# A nanobody against a Gemmatimonadales nucleotidyltransferase

Our target was a nucleotidyltransferase family protein from Gemmatimonadales.

Target sequence: MHRDVPILAQDFRDFIASLEAHQVVSILVGGFALGYHGVVRATSDIDFLYDRSPKNVSRLCSALTEFGAPPHVIDPEFMQHADAITMIGQPPLRIDLLASISGVSFSEVRAGALSVEVDGHPLLVIGLAALKTNKAATDRVKDREDLRRLEAVRE

Starting nanobody, numbered sequentially along the chain: DVQLVESGGGLVNPGGSLRLSCAASGRSVSSYNMGWFRQAPGKEREFVVAIGRDGEIYDAVSLEGRFTISRDNAKNTVYLQINSLRPEDTAVYYCASGKRVLYLGSGEPGPGAYWGQGTLVTVSS

Structure prediction before any mutation:
Amino acid sequence: MHRDVPILAQDFRDFIASLEAHQVVSILVGGFALGYHGVVRATSDIDFLYDRSPKNVSRLCSALTEFGAPPHVIDPEFMQHADAITMIGQPPLRIDLLASISGVSFSEVRAGALSVEVDGHPLLVIGLAALKTNKAATDRVKDREDLRRLEAVRE
Amino acid sequence: DVQLVESGGGLVNPGGSLRLSCAASGRSVSSYNMGWFRQAPGKEREFVVAIGRDGEIYDAVSLEGRFTISRDNAKNTVYLQINSLRPEDTAVYYCASGKRVLYLGSGEPGPGAYWGQGTLVTVSS
């Protein structure tokens, strides 16, 4: 089976380098993660699920500072809440930092995560099982189509 | 010292075209994101179009492809071609250089930004 790996914009590659440099525990989810499982579609947002522990949130805030995120998005108290979504940027490109995703816990996603490399930097990507569970738990048309395509991928 | 100098602004009729230039010094136009922004009277600065250091072009969808950026590395210059000009295109047009594409939608070229002084485009009504 041939897999096309998604092409990541330079800002996203730089952000991944910053996450590694600060030892942030995070996992690529969402549209770009589909590409690592052989399902490619257009997406402008890159999505990271992060560990909400105070220590990891502190590391994430340090990575955001180095990356040059606006100070107002760097809110460690908010980022520890399970419902937190932090958005960095606006169209044409955006980074979303998610404290949780539907259908799976962080520990479930981490346990099945894949390790890939971007510019020599390790990156965790949501595993196929957790990705299917996440897509099944969301109620959007695009997520149902993503699930259908993921179910067609040979393991 | 980084300096960006815009030129080519002026008064034009609706439906017309105009080419703006941004000559850069102290920074290579091929090594940084280069962008065009505009600020109409009484409005906030808004993103128009940019070319990233990776060669990708990013444009504001609301502008319907009427704005085209190009880059001449030998002259260290970027250009903005504006077609089918409308009165609402009246604004001061700014060239900017920065590190991040992510912030373009908020009117910023990212950390380490340098801005030109701007060139006025007036479209008669």

Every structure and binding outcome here came from computational prediction rather than measurement.

## 1. Substitutions in CDR3

With p.Arg100Lys, p.Tyr103Lys, p.Ser106Gln and p.Pro111Arg, the binder was predicted to bind less avidly, so the starting design remained the current lead. No reliable pose emerged. Consider what was replaced: Arg100 had formed a salt bridge with target Asp14, and Tyr103 had rested against target Pro70 and Ile88. Lysine probably suited that nonpolar patch poorly, though we could not separate the mutations.

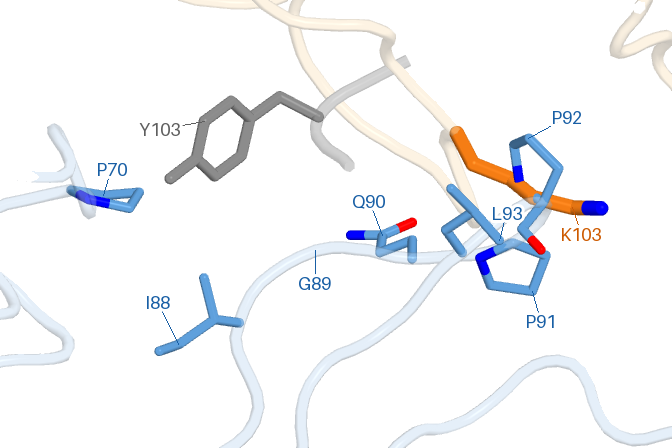
Here p.Tyr103Lys is laid onto the earlier pose near target Pro70 and Ile88, with the old side chain gray, the new one orange and target residues blue. Each close-up shows one of several predicted models, with close polar atoms joined by dashes; only those that persist from model to model count as bonds in the text.

## 2. Positions 56 and 103

For binding, p.Glu56Arg in CDR2 with p.Tyr103Phe in CDR3 was predicted to be highly beneficial, and this became the current lead. Arg56 reached target Ala9, where glutamate had made no lasting contact. Phe103 gave up tyrosine's hydrogen bond to the target's Gly68 backbone but lay against residues 67–70, Ile88 and Gly89. Perhaps the ring settled better without its hydroxyl, although either mutation could have driven the gain.

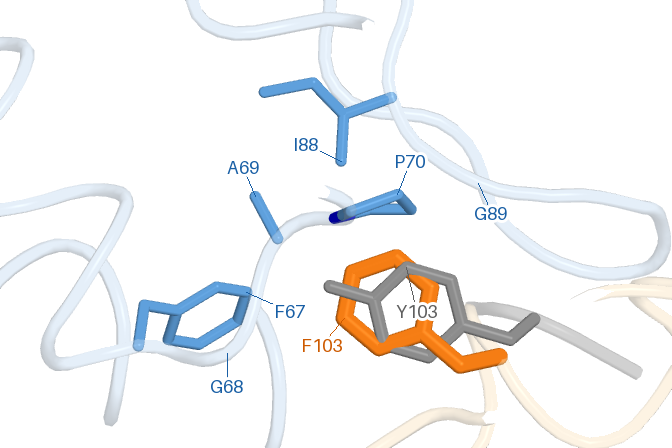
The p.Tyr103Phe mutation is shown with target Phe67, Pro70 and Ile88.

## 3. The middle of CDR3

Against the current lead, the p.Val101Ala, p.Leu102Met and p.Gly105Tyr variant won on predicted affinity and took its place. Positions 101 and 102 kept their backbone hydrogen bonds to target Asp11. Ala101 shed valine's packing, while flexible Met102 fitted among target Phe67, Ile88, Leu93 and Ile95.

Now look at 105. Glycine had only grazed the target, whereas tyrosine covered its Gln90–Pro92 loop and hydrogen-bonded to Gln90 and the Pro91 backbone. Aromatic rings pack well against proline, which plausibly helped.

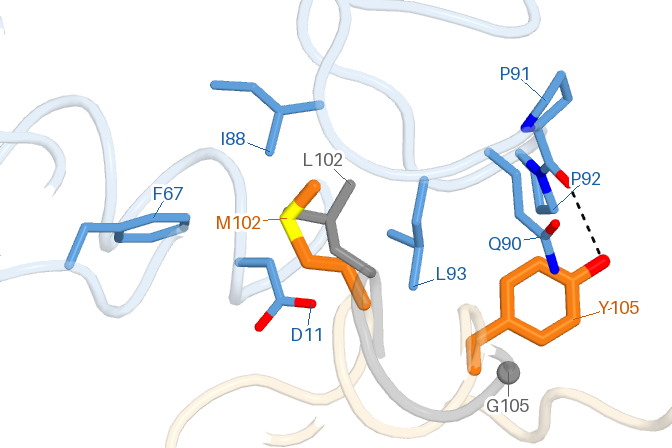
The p.Leu102Met and p.Gly105Tyr mutations appear with target Phe67, Ile88 and Gln90–Leu93.

## 4. Positions 33 and 110

With p.Asn33Ser in CDR1 and p.Gly110Ala in CDR3, the binder was expected to bind much as before, and neither was kept at this step. Position 33 stayed clear of the target, and Ala110 merely brushed target Gly68. Small gains and losses elsewhere may have cancelled out.

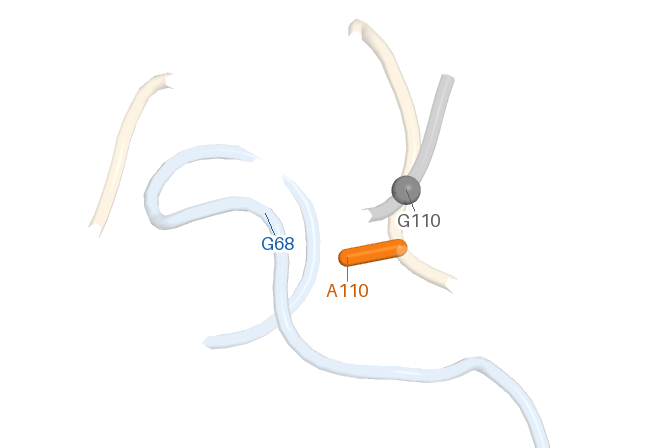
The p.Gly110Ala mutation is shown beside target Gly68.

## 5. Positions 56, 102 and 105

For binding, p.Arg56Tyr, p.Met102Leu and p.Tyr105Phe were together predicted to be severely detrimental, and we kept the current lead. All three original residues had touched the target, with Arg56 hydrogen-bonding to its Leu8 backbone. Without a dependable pose, we could not see which loss mattered.

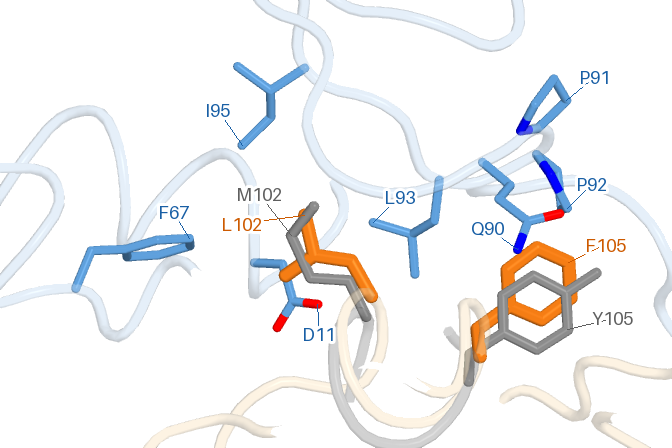
The p.Met102Leu and p.Tyr105Phe mutations appear with target Phe67, Gln90–Leu93 and Ile95.

## 6. CDR1 and CDR3

Against the current lead, the p.Asn33Ser, p.Met102Leu, p.Tyr105Phe and p.Ala113Asn variant lost heavily on predicted affinity and was dropped. Positions 33 and 113 made no stable contact. Leu102 no longer packed against target Phe67, and Phe105 lost tyrosine's hydrogen bonds and proline packing, touching only target Leu93. That suggested even conservative swaps could loosen this loop.

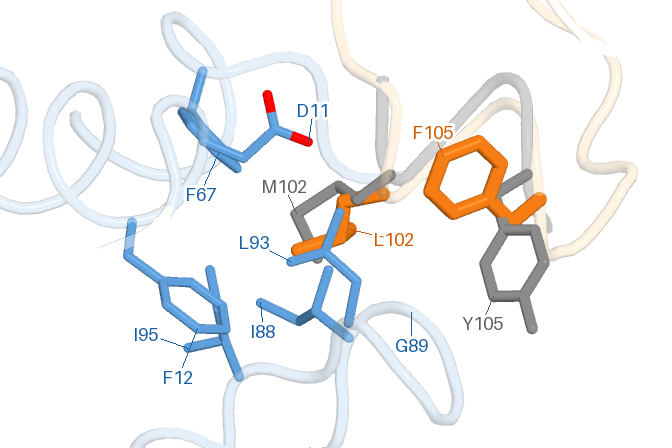
The p.Met102Leu and p.Tyr105Phe mutations appear with target Asp11, Ile88, Leu93 and Ile95.

## 7. Changes across the three CDRs

With p.Asn33Ser, p.Gly52Ala, p.Gly110Ala and p.Ala113Met, the binder was predicted to bind more avidly, giving us a new current lead. The contacts did not explain why: only Ala110 approached the target, grazing Gly68. But remember that the mutations at 33 and 110 had been neutral together. That pointed to Ala52 in CDR2, Met113 in CDR3 or both, perhaps acting through loop shape.

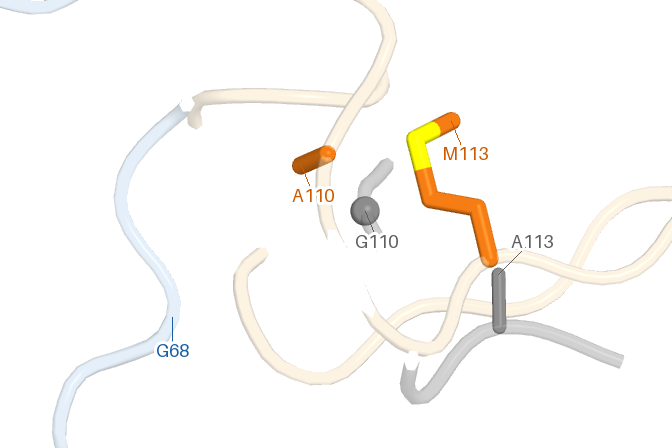
The p.Gly110Ala and p.Ala113Met mutations are shown with target Gly68.

## 8. Positions 54, 100 and 105

For binding, p.Asp54Asn, p.Arg100Asn and p.Tyr105Leu were computed to be strongly detrimental, and none was retained. Notice the charges. Binder Asp54, in CDR2, had paired with target Arg13, and binder Arg100 with target Asp14. Neutral asparagines could form neither salt bridge, a likely cost. Leu105 also lost tyrosine's packing against target Gln90.

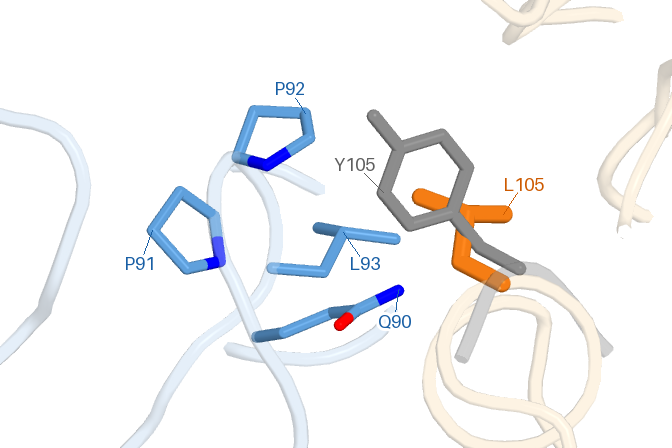
The p.Tyr105Leu mutation is shown with target Gln90–Leu93.

## 9. Positions 56, 102 and 103

Against the current lead, the p.Arg56Asn, p.Met102Ile and p.Phe103Leu variant fell far behind on predicted affinity and was set aside. Asn56 lost an already faint contact, while Ile102 kept methionine's partners and added others. Leu103, however, lost target Phe67, Ala69 and Ile88, reaching only Gly68 and Pro70. A broad ring seemed to span this patch better.

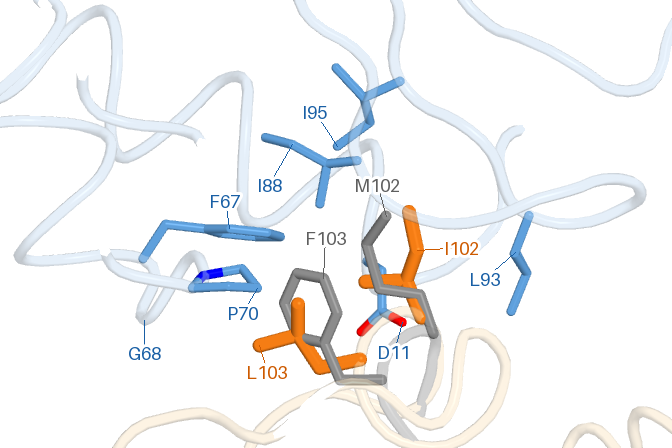
The p.Met102Ile and p.Phe103Leu mutations appear with target Phe67, Pro70, Ile88 and Ile95.

## 10. Positions 58, 106 and 110

With p.Tyr58Leu, p.Ser106Lys and p.Ala110Val, the binder was expected to bind far less avidly, so the current lead stood. Leu58 in CDR2 still met target Leu93, Lys106 lost serine's contact with target Gly89, and Val110 reached target Pro70. Binder Tyr105 also slipped off target Leu93. These modest shifts hardly accounted for so large a drop.

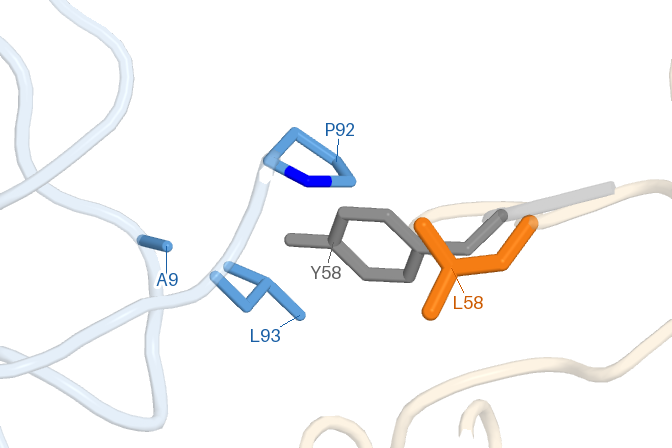
The p.Tyr58Leu mutation is shown with target Ala9, Pro92 and Leu93.

## 11. Positions 58, 105 and 111

For binding, p.Tyr58Asp, p.Tyr105Val and p.Pro111Arg were predicted to be very damaging, and we left them behind. No convincing pose appeared. Both tyrosines had leaned on target Leu93, and Pro111 on target Pro71, so charged or smaller replacements may have matched those nonpolar surfaces poorly.

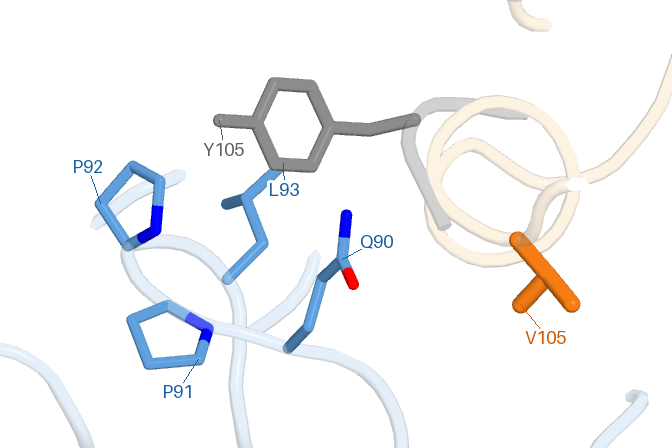
Here p.Tyr105Val is laid onto the earlier pose beside target Gln90–Leu93.

## 12. Positions 28, 101, 102 and 105

Against the current lead, the p.Ser28Thr, p.Ala101Leu, p.Met102Leu and p.Tyr105Phe variant lost badly on predicted affinity and was discarded. Position 28, in CDR1, stayed off the target. Leu101 gained target Leu93 and Leu102 gained Gly89, but Phe105 lost its packing against target Gln90 and Leu93. Added contacts evidently did not guarantee a better fit.

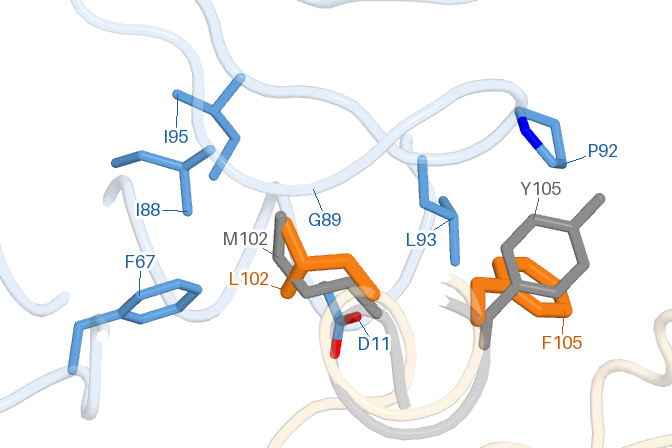
The p.Met102Leu and p.Tyr105Phe mutations appear with target Phe67, Gly89, Pro92 and Leu93.

## 13. Positions 53, 103 and 106

With p.Arg53Ser, p.Phe103Tyr and p.Ser106Tyr, the binder was predicted to bind much less avidly, and the current lead stayed. Ser53 in CDR2 could not maintain arginine's salt bridge with target Asp14, and Tyr103 lost target Phe67 and Ala69. Tyr106 gained a hydrogen bond to the target's Pro91 backbone, but neighboring Tyr105 lost packing, possibly through crowding.

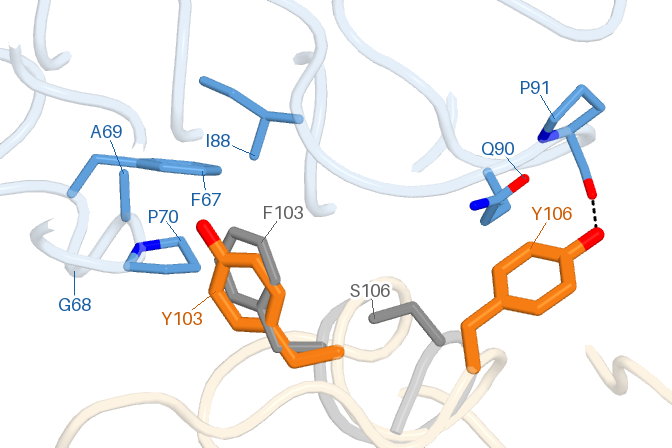
The p.Phe103Tyr and p.Ser106Tyr mutations appear with target Pro70, Ile88, Gln90 and Pro91.

## 14. Positions 56, 101, 102 and 105

For binding, p.Arg56Tyr, p.Ala101Leu, p.Met102Leu and p.Tyr105Phe were modelled as sharply detrimental and were not kept. Tyr56 found no stable partner. The leucines packed as in step 12, while Phe105 retained only target Pro92. We had repeatedly seen Leu102 and Phe105 in poor variants, but always together, so neither could be blamed alone.

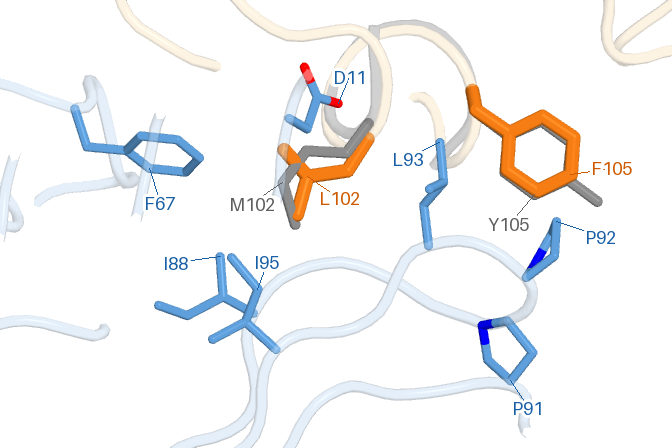
The p.Met102Leu and p.Tyr105Phe mutations appear with target Phe67, Ile88, Pro92 and Leu93.

## 15. Positions 99, 105 and 106

Against the current lead, the p.Lys99Glu, p.Tyr105Thr and p.Ser106Thr variant lost by a wide margin on predicted affinity and went no further. Glu99 lost lysine's hydrogen bond to the target's Glu66 backbone and brought a negative charge toward that acidic residue. Thr105 scarcely reached the target, probably being too short to cover its 90–93 loop. Thr106 preserved serine's contacts.

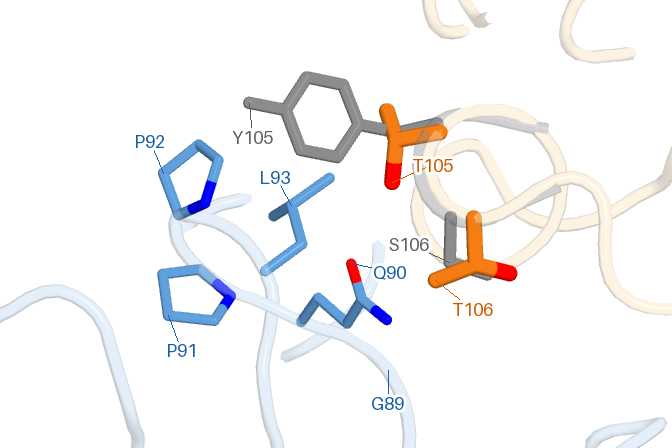
The p.Tyr105Thr and p.Ser106Thr mutations appear with target Gly89–Leu93.

## 16. CDR2 and late CDR3

With p.Arg53Ala, p.Tyr58Met, p.Glu108Tyr and p.Pro109Leu, the binder was expected to bind far more weakly, leaving the current lead in place. Met58 added target Pro92, Tyr108 spread across target Ala69–Pro71, and Leu109 drifted away. Ala53 lost both target Gln10 and the Asp14 salt bridge, which may have outweighed the extra packing.

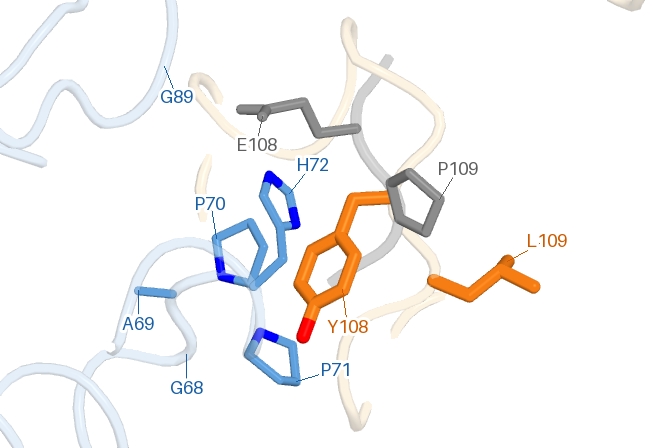
The p.Glu108Tyr and p.Pro109Leu mutations appear with target Ala69–His72.

## 17. Positions 54, 58, 103 and 109

For binding, p.Asp54Gln, p.Tyr58Gly, p.Phe103Trp and p.Pro109Trp were predicted to be highly unfavorable, and none was adopted. Trp103 kept phenylalanine's partners and hydrogen-bonded to the target's Gly68 backbone, while Trp109 reached target Pro71. Yet Gln54 lost the salt bridge to target Arg13, and Gly58 lost target Leu93. Larger rings apparently could not compensate.

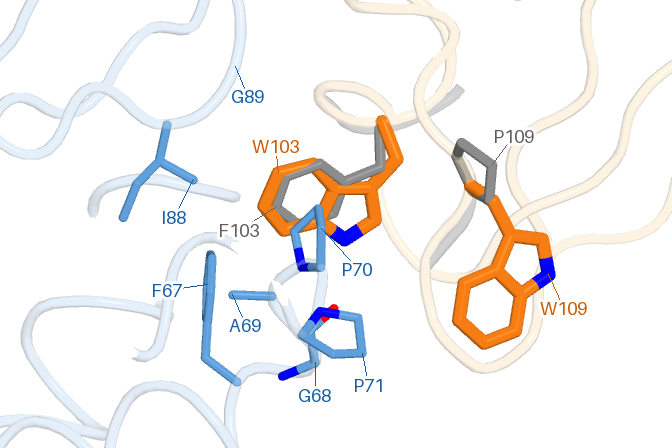
The p.Phe103Trp and p.Pro109Trp mutations appear with target Phe67–Pro71 and Ile88.

## 18. Positions 100, 103, 106 and 109

Against the current lead, the p.Arg100Met, p.Phe103Ile, p.Ser106Asp and p.Pro109Ser variant lost heavily on predicted affinity and was rejected. It had no trustworthy pose. We could only infer that removing both the charge facing target Asp14 and the ring covering target Phe67 and Pro70 was costly.

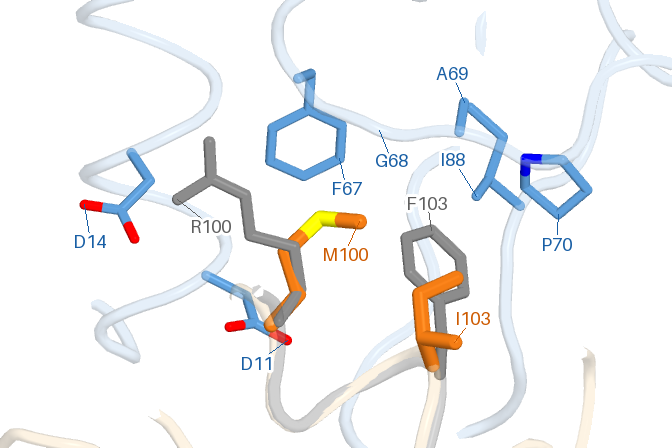
The p.Arg100Met and p.Phe103Ile mutations appear with target Asp14, Phe67, Pro70 and Ile88.

## The final design

So the best design came from step 7 and carried the mutations of steps 2, 3 and 7. Its predicted binding was far better than the starting design's, with a confidently modelled interface.

Final sequence: DVQLVESGGGLVNPGGSLRLSCAASGRSVSSYSMGWFRQAPGKEREFVVAIARDGRIYDAVSLEGRFTISRDNAKNTVYLQINSLRPEDTAVYYCASGKRAMFLYSGEPAPGMYWGQGTLVTVSS

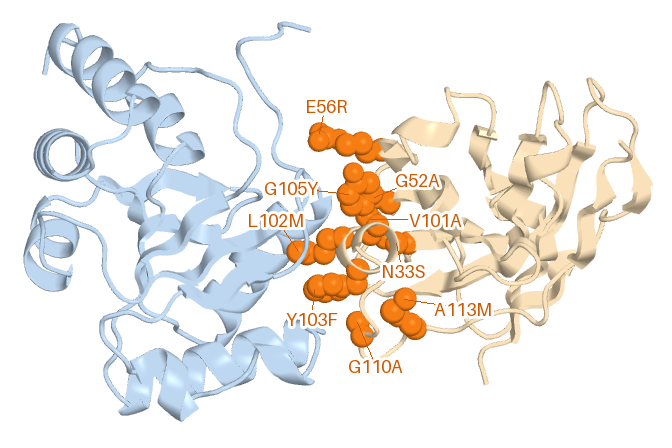
The whole final complex shows the target pale blue, the binder pale orange and side chains differing from the start as orange spheres.

What did this target want? The predictions favored a hydrophobic center in the binder's CDR3: flexible Met102 among target Phe67, Ile88, Leu93 and Ile95, and aromatic Phe103 across Phe67, Pro70 and Ile88. Small Ala101 sufficed, sharing with Met102 the backbone hydrogen bonding to target Asp11. On the target's 89–93 loop, they favored Tyr105 with a small Ser106 beside it, supported by Tyr58 against target Leu93.

Around that center, they favored complementary charges: binder Arg53 and Arg100 facing target Asp14, binder Asp54 facing target Arg13, and binder Lys99 reaching the target's Glu66 backbone.

The predictions argued against neutralizing those charges, replacing the rings at 58, 103 and 105, pairing Leu102 with Phe105, or trading established contacts for extra bulk. Because mutations always came in groups, the share of each position remained an inference.